Side-chain replacements in a minibinder for a Peribacillus HEAT repeat protein

The surface that the binder covers is built from helices and loops of a HEAT repeat domain-containing protein from Peribacillus. It combines a hydrophobic patch near the target's N terminus with exposed tyrosines and a largely acidic helical face. The binder is a 63-residue protein with two helices.

Target sequence: MSAYIDGYELSVERAKELCKSNDSEEILDGISIWECSYKDLTELASTLLMFLETNSEIYIQESASQCLVKLITNEFVTDEIIIKKALHILGSVEDSEINSDIKYSHKLLLDFINRK

Starting binder sequence: SSLEEEFKETFEELQEAKRELRKKKYGEDEDGDEEEIEELKKEIKELEKRLRELVKELKEEEQ

A model of the two together, with the target as the first chain:
């Protein structure tokens, strides 16, 4: 079901492979491993934006939005193009109960940007 | 090493907590118990914080 760490190598290369999977649980594991690797985090942010743009599964979109906002608000990713895309995409998500955690991620990003 | 073992255990706990949160939010029954969901979110935050600390310690050992 979900991949356990037992038998995995915790590497950014493995995380990138998992993020290319068709299995939602593997994608979720890939995001988690990649974030914890602290490597290639700008590429992670771009991958998360791609998920938000192309993947309709709510738990993928929740995980991607949460991770992306953590990367930006902790200043691991400072690319202005990525930040502007994140604001646009998260802002366009419908404000509903099912999307409430995504809208919360959007609020955290707005709060971060406005605190400059 | 013991840091690697702690990392594995903490990461497994995190993935289990995330899976359980997903079940409560999107599962068939008894989803939407807001108190249980909030407790899981707090547990996930603490596990993520511990993992960040462990990653920093492990990277220092590699240096």
């Amino acid at each position: 079901m979900s991949a356990y760490i037992d038998g995995y190598e915790l590497s950014v290369e493995r995380a990138k492979e998992l993020c290319k999977s068709n299995d939602s649980e593997e994608i979720l594991d890939g995001i988690s491993i990649w974030e914890c690797s602290y490597k290639d985090l700008t590429e992670l942010a771009s991958t998360l934006l791609m998920f938000l743009e192309t993947n309709s599964e709510i738990y993928i979109q929740e995980s991607a939005s949460q991770c992306l906002v953590k990367l930006i608000t902790n200043e691991f990713v400072t690319d202005e193009i990525i930040i502007k895309k994140a604001l646009h995409i998260l802002g366009s998500v419908e404000d509903s109960e099912i999307n409430s955690d995504i809208k919360y991620s959007h609020k955290l990003l707005l709060d971060f940007i406005n605190r400059k | 090493s013991s840091l690697e073992e702690e990392f594995k255990e903490t990461f497994e706990e995190l993935q289990e907590a995330k899976r359980e949160l997903r079940k409560k939010k999107y599962g068939e029954d008894e989803d939407g118990d807001e108190e249980e969901i909030e407790e899981l979110k707090k547990e996930i935050k603490e596990l993520e914080k511990r993992l960040r600390e462990l990653v920093k310690e492990l990277k220092e050992e590699e240096q």

All structures here are models, so every effect on binding should be read as a prediction, not a measurement. Each design is made from, and compared with, the best one so far, called the template. Replacements are always in the binder.

1. K8G removes a helix 1 side chain that lies against target I5. Predicted binding is essentially unchanged, and the starting binder remains the template. Glycine only grazes I5, which suggests that the lysine contact contributes little.

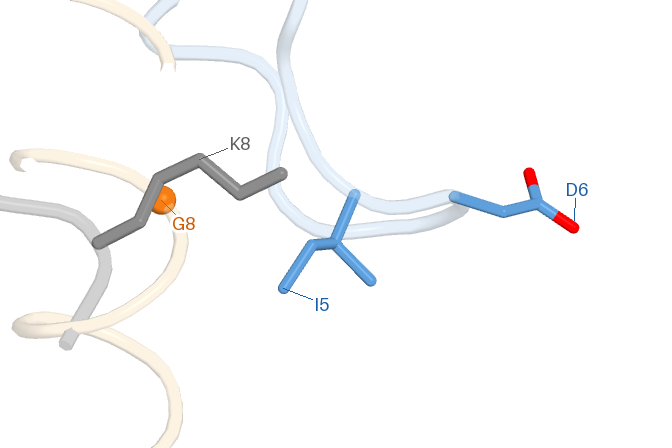
K8G beside target I5 and D6, with the old side chain in gray, the new residue in orange and target residues in blue. The close-ups each come from a single predicted structure, whose polar contacts are dashed; the text goes by what most predictions agree on, which may be fewer bonds.

2. V55H replaces a helix 2 valine that rests against target Y38. The design is expected to enhance affinity and becomes the template. Histidine reaches both Y38 and Y8 of the target, probably because its flat ring suits aromatic neighbors. The binder also shifts: its F7 meets target Y8 and its R19 forms a salt bridge with target D29, while its R22 leaves target Y59.

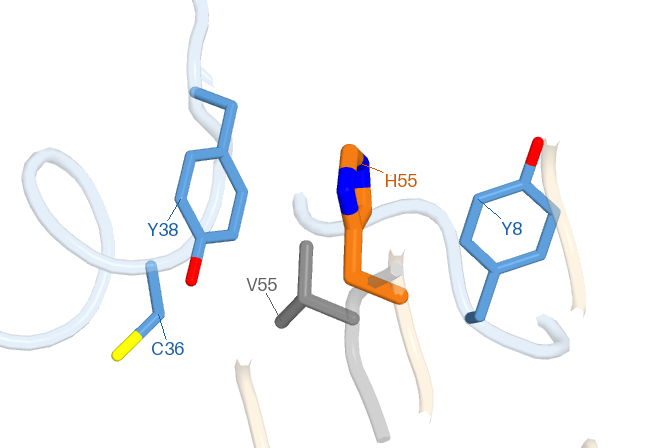
V55H with target Y8, C36 and Y38.

3. F7L, E12I and R19D all alter helix 1. In the template, F7 contacts target Y8 and L10, E12 has no steady partner, and R19 pairs with target D29. The calculation strongly disfavors the combination, which is dropped. No reliable bound arrangement emerges. Losing the aromatic ring and setting an aspartate opposite D29 are both plausible causes, but their effects cannot be separated.

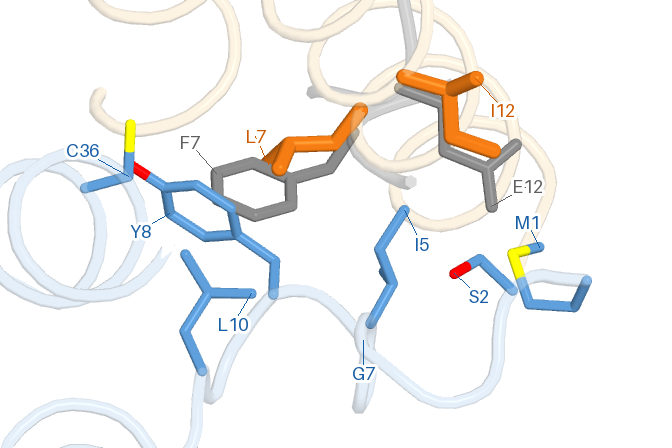
F7L and E12I with target residues including I5, Y8 and L10.

4. F11V is combined with E48S and E57L in helix 2. F11 sits among target I5, L10, I33 and C36; E48 forms a salt bridge with target K70 while lying near the like-charged E35; binder E57 makes no consistent contact. Predicted binding is weaker, so the template stands. Valine retains only L10, serine scarcely reaches K70, and leucine finds no partner. Binder Q15 also loses its hydrogen bond to target S32. The lost salt bridge may matter, although no replacement is isolated.

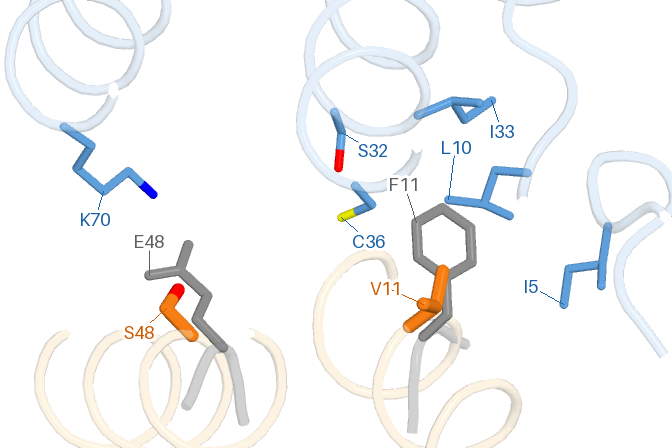
F11V and E48S with target I5, L10, S32, I33, C36 and K70.

5. L14F enlarges a helix 1 residue that just brushes target C36. It is expected to reduce affinity and is not kept. The ring makes only glancing contact with target S32 and C36. Binder F11 and R22 gain contacts, but F7, Y26 and L51 lose theirs with target Y8, Y59 and C36, respectively. The extra bulk seems to disturb its surroundings without adding a good fit of its own.

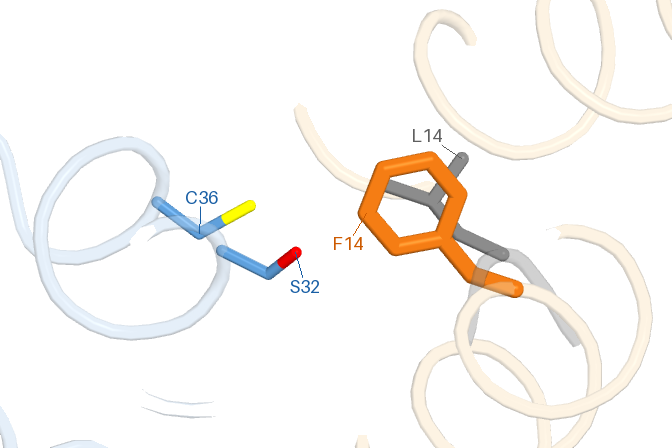
L14F with target S32 and C36.

6. F7V and E62R change opposite ends of the binder. F7 lies against target Y8 and L10, while binder E62 contacts and hydrogen-bonds to Y8, close to the like-charged target E9. The pair is disfavored by the calculation and discarded. Valine keeps Y8 but not L10, and arginine makes no lasting contact despite the nearby acid. Either the smaller hydrophobic group or the missing hydrogen bond could be responsible.

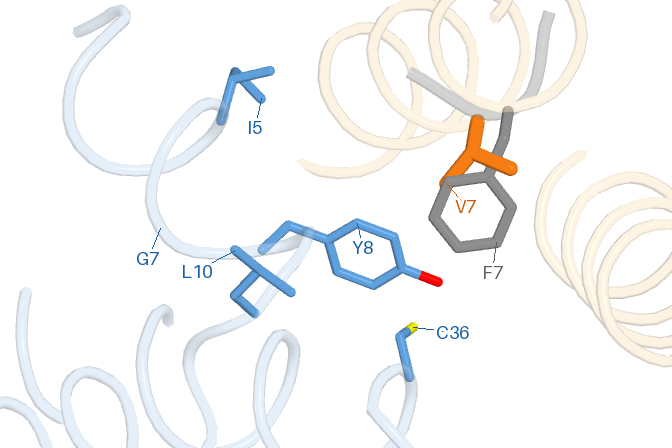
F7V with target I5, G7, Y8, L10 and C36.

7. K18T shortens a helix 1 lysine that hydrogen-bonds to target S32 and sits near the positive charge of target K70. Predicted binding weakens, and lysine is retained. Threonine makes no steady contact, and binder L51 loses target C36. Reaching S32 apparently matters more than relieving the repulsion from K70.

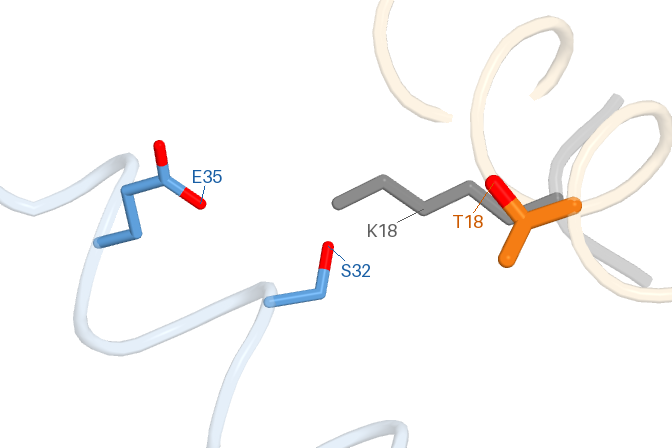
K18T with target S32 and E35.

8. Y26H, E48S and H55A affect widely spaced parts of the interface. Y26, in helix 1, contacts target I58 and Y59 and hydrogen-bonds to target E62; E48 pairs with target K70; H55 meets target Y8 and Y38. Predicted binding is much weaker, and the template is unchanged. The model cannot place this binder with confidence, perhaps because several anchors are weakened at once.

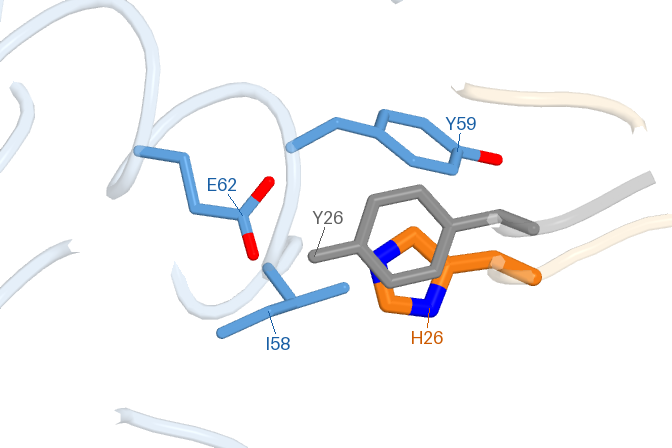
Y26H with target I58, Y59 and E62.

9. K8G returns, now with Q15M. K8 rests against target I5, and Q15, also in helix 1, hydrogen-bonds to target S32. The calculation favors this design, and both replacements enter the template. Methionine lies across target D29 and S32, glycine lightly contacts target M1 and I5, and binder E4 gains target Y8, although L51 loses target C36. Since K8G alone was neutral, the flexible, nonpolar methionine is the likelier source of the gain, but that earlier test used a different template.

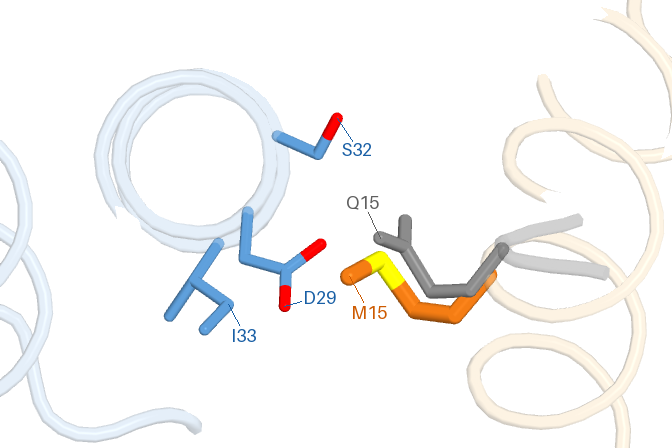
Q15M with target D29, S32 and I33.

10. E62I replaces the glutamate near the end of binder helix 2, which in this template lies close to target E9. The replacement is expected to reduce affinity and is left out. Isoleucine removes the like-charge pairing and settles against target Y8, so the contacts do not explain the result.

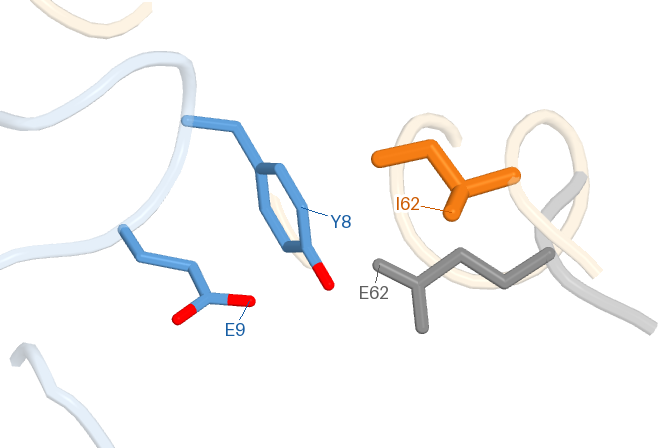
E62I with target Y8 and E9.

11. E12R reverses the charge of a helix 1 residue that now hydrogen-bonds to target S2. The calculation shows no clear preference, and E12 stays. Arginine gives up that bond and only skims target I5, while binder F7 gains target Y38. The bond to S2 appears dispensable.

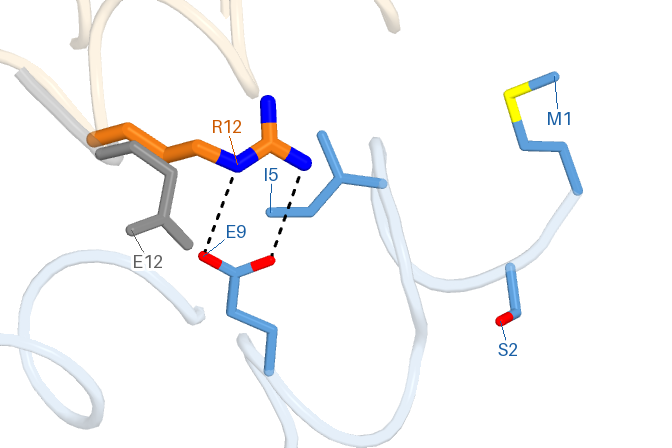
E12R with target M1, S2, I5 and E9.

12. Y26R is paired with L51A. Y26 contacts target I58 and Y59 and hydrogen-bonds to target E62, whereas L51, in helix 2, has marginal contact with target C36 and Y38. The design is expected to reduce affinity sharply and is set aside. Arginine keeps Y59 and forms salt bridges with target E25 and E57, but loses I58 and E62; alanine only grazes Y38. The binder shifts, its K18 pairing with target E35 and its E4 leaving target Y8. New salt bridges seemingly cannot make up for the tyrosine's fit, though L51A may share the cost.

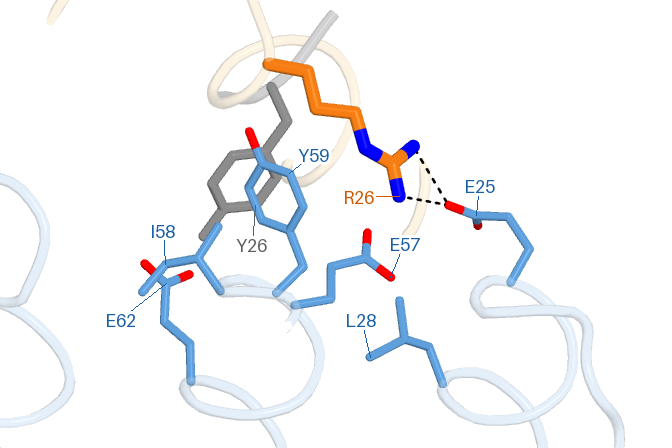
Y26R with target E25, L28, E57, I58, Y59 and E62.

13. F7Y, G8P and E12R cluster early in helix 1. Here F7 contacts target L10, G8 lies lightly against target M1 and I5, and E12 hydrogen-bonds to target S2. Predicted binding is far weaker, and none is carried forward. In a shifted complex, tyrosine meets target I5 and hydrogen-bonds to the backbone of C36, proline contacts target Y8, and arginine has no steady partner. Because E12R alone was neutral, the likelier causes are the added hydroxyl and the proline, which tends to distort helices.

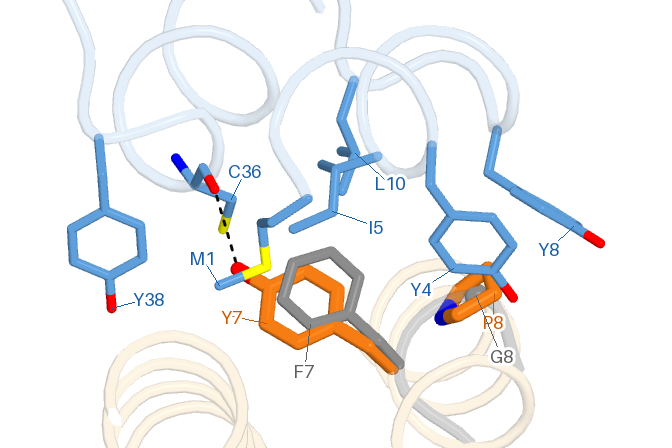
F7Y and G8P with target residues including Y4, I5, Y8, L10 and C36.

14. F11V is now combined with E48D and L58I. F11 contacts target L10, I33 and C36, E48 pairs with target K70, and L58, in helix 2, has no regular partner. Predicted binding is stronger, and this design becomes the template. Valine fits against target I5 and C36, aspartate preserves the K70 salt bridge, and isoleucine reaches target Y8. Binder G8 forms a backbone hydrogen bond with target G7, while E12 and M15 gain target I5 and I33, respectively. The smaller valine may let helix 1 sit closer, but it also appeared in the disfavored design 4, so the gain can be assigned only to the combination.

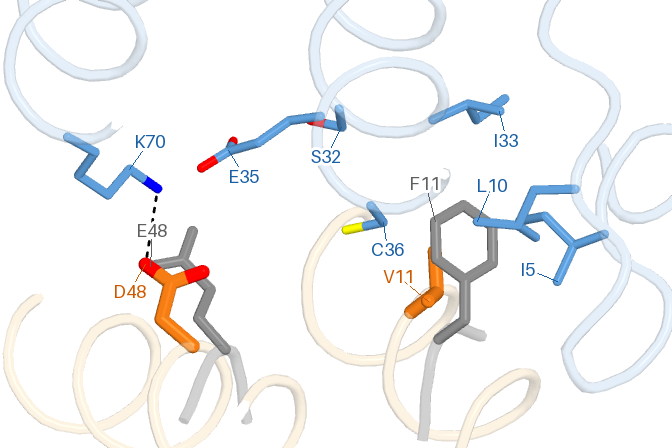
F11V and E48D with target I5, L10, S32, I33, E35, C36 and K70.

15. E5K reverses a charge near the start of helix 1, where the glutamate just reaches target G7. Expected affinity is about the same, and the template is kept. Lysine makes the same slight contact, suggesting that charge matters little at this edge.

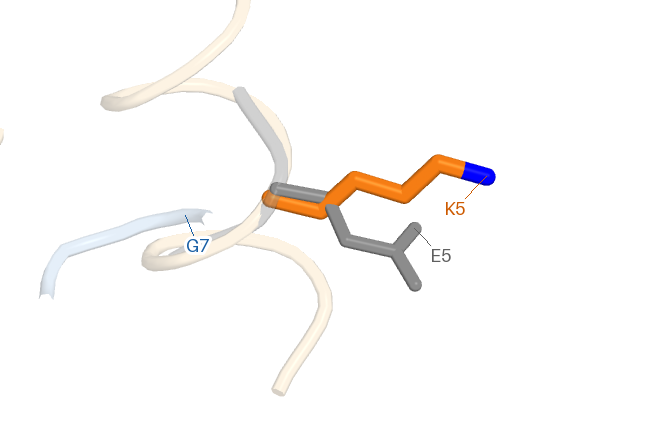
E5K with target G7.

16. F7H puts a smaller, more polar ring in place of the phenylalanine that rests against target Y8. It is strongly disfavored by the calculation, so F7 remains. Histidine contacts target L10 and C36 instead. The backbone bond from binder G8 to target G7 disappears, as do the hydrogen bond from binder H55 and the contact from binder I58 to target Y8. Phenylalanine probably helps hold this whole group of interactions together.

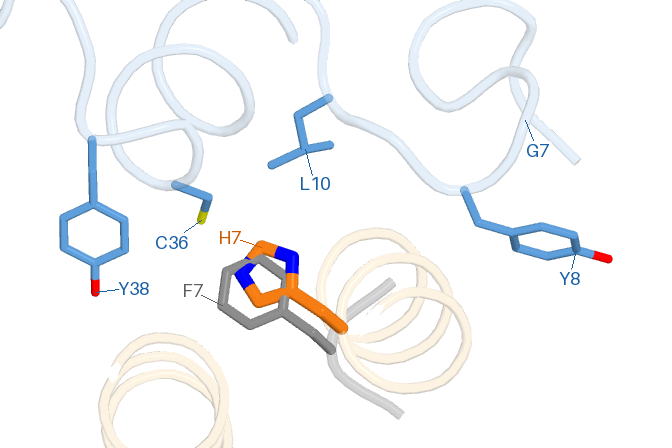
F7H with target G7, Y8, L10, C36 and Y38.

17. F7H is next combined with K45A in helix 2. F7 contacts target Y8, while K45 has no steady target partner. Predicted binding is weaker, and the pair is not adopted. Histidine only brushes target L10, C36 and Y38, and alanine finds no partner. The penalty is smaller than with F7H alone, a difference the contacts do not account for.

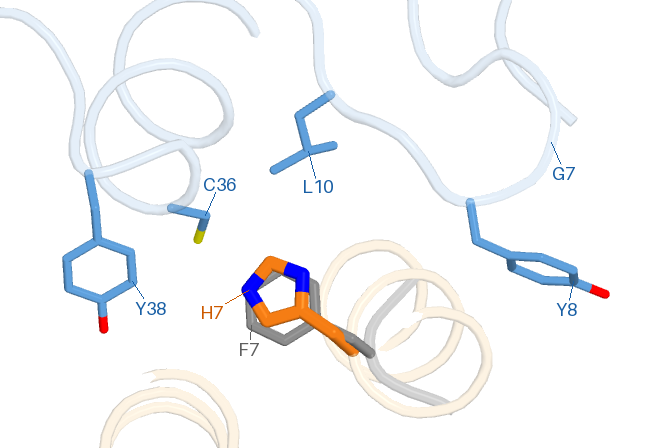
F7H, from the design that also carries K45A, with target G7, Y8, L10, C36 and Y38.

Design 14 is the best overall, carrying K8G, F11V, Q15M, E48D, V55H and L58I. Its interface is modeled with confidence, and its predicted binding is much stronger than that of the starting binder.

Final binder sequence: SSLEEEFGETVEELMEAKRELRKKKYGEDEDGDEEEIEELKKEIKELDKRLRELHKEIKEEEQ

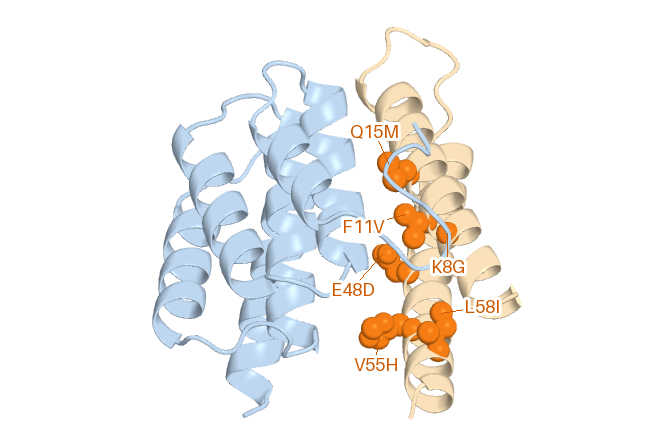
The final complex, with the target in pale blue, the binder in pale orange and side chains that differ from the start as orange spheres.

The predictions favor a binder that surrounds target Y8, using phenylalanine at position 7, histidine at 55, which also meets target Y38, and isoleucine at 58. Backbone hydrogen bonds from binder E4 and G8 secure the same target loop. Nonpolar side chains cover the adjoining patch, with valine at 11 against target I5 and C36 and methionine at 15 over target D29, S32 and I33, although neither is tested alone.

Farther along, the favored design uses lysine at 18 to reach target S32 and tyrosine at 26 to engage target I58, Y59 and E62. An acid at 48 pairs with target K70. Binder R19, R22, K25 and K41 supply positive partners for the target's acidic D29, E25, E62 and D101, though most of these pairs are never varied. Positions 5 and 12 tolerate charge reversal.

The calculations argue against histidine at 7, phenylalanine at 14, threonine at 18 and isoleucine at binder position 62. Every design that replaces F7 or Y26, removes the acid at 48 or puts proline at 8 is also disfavored, though usually with other replacements present.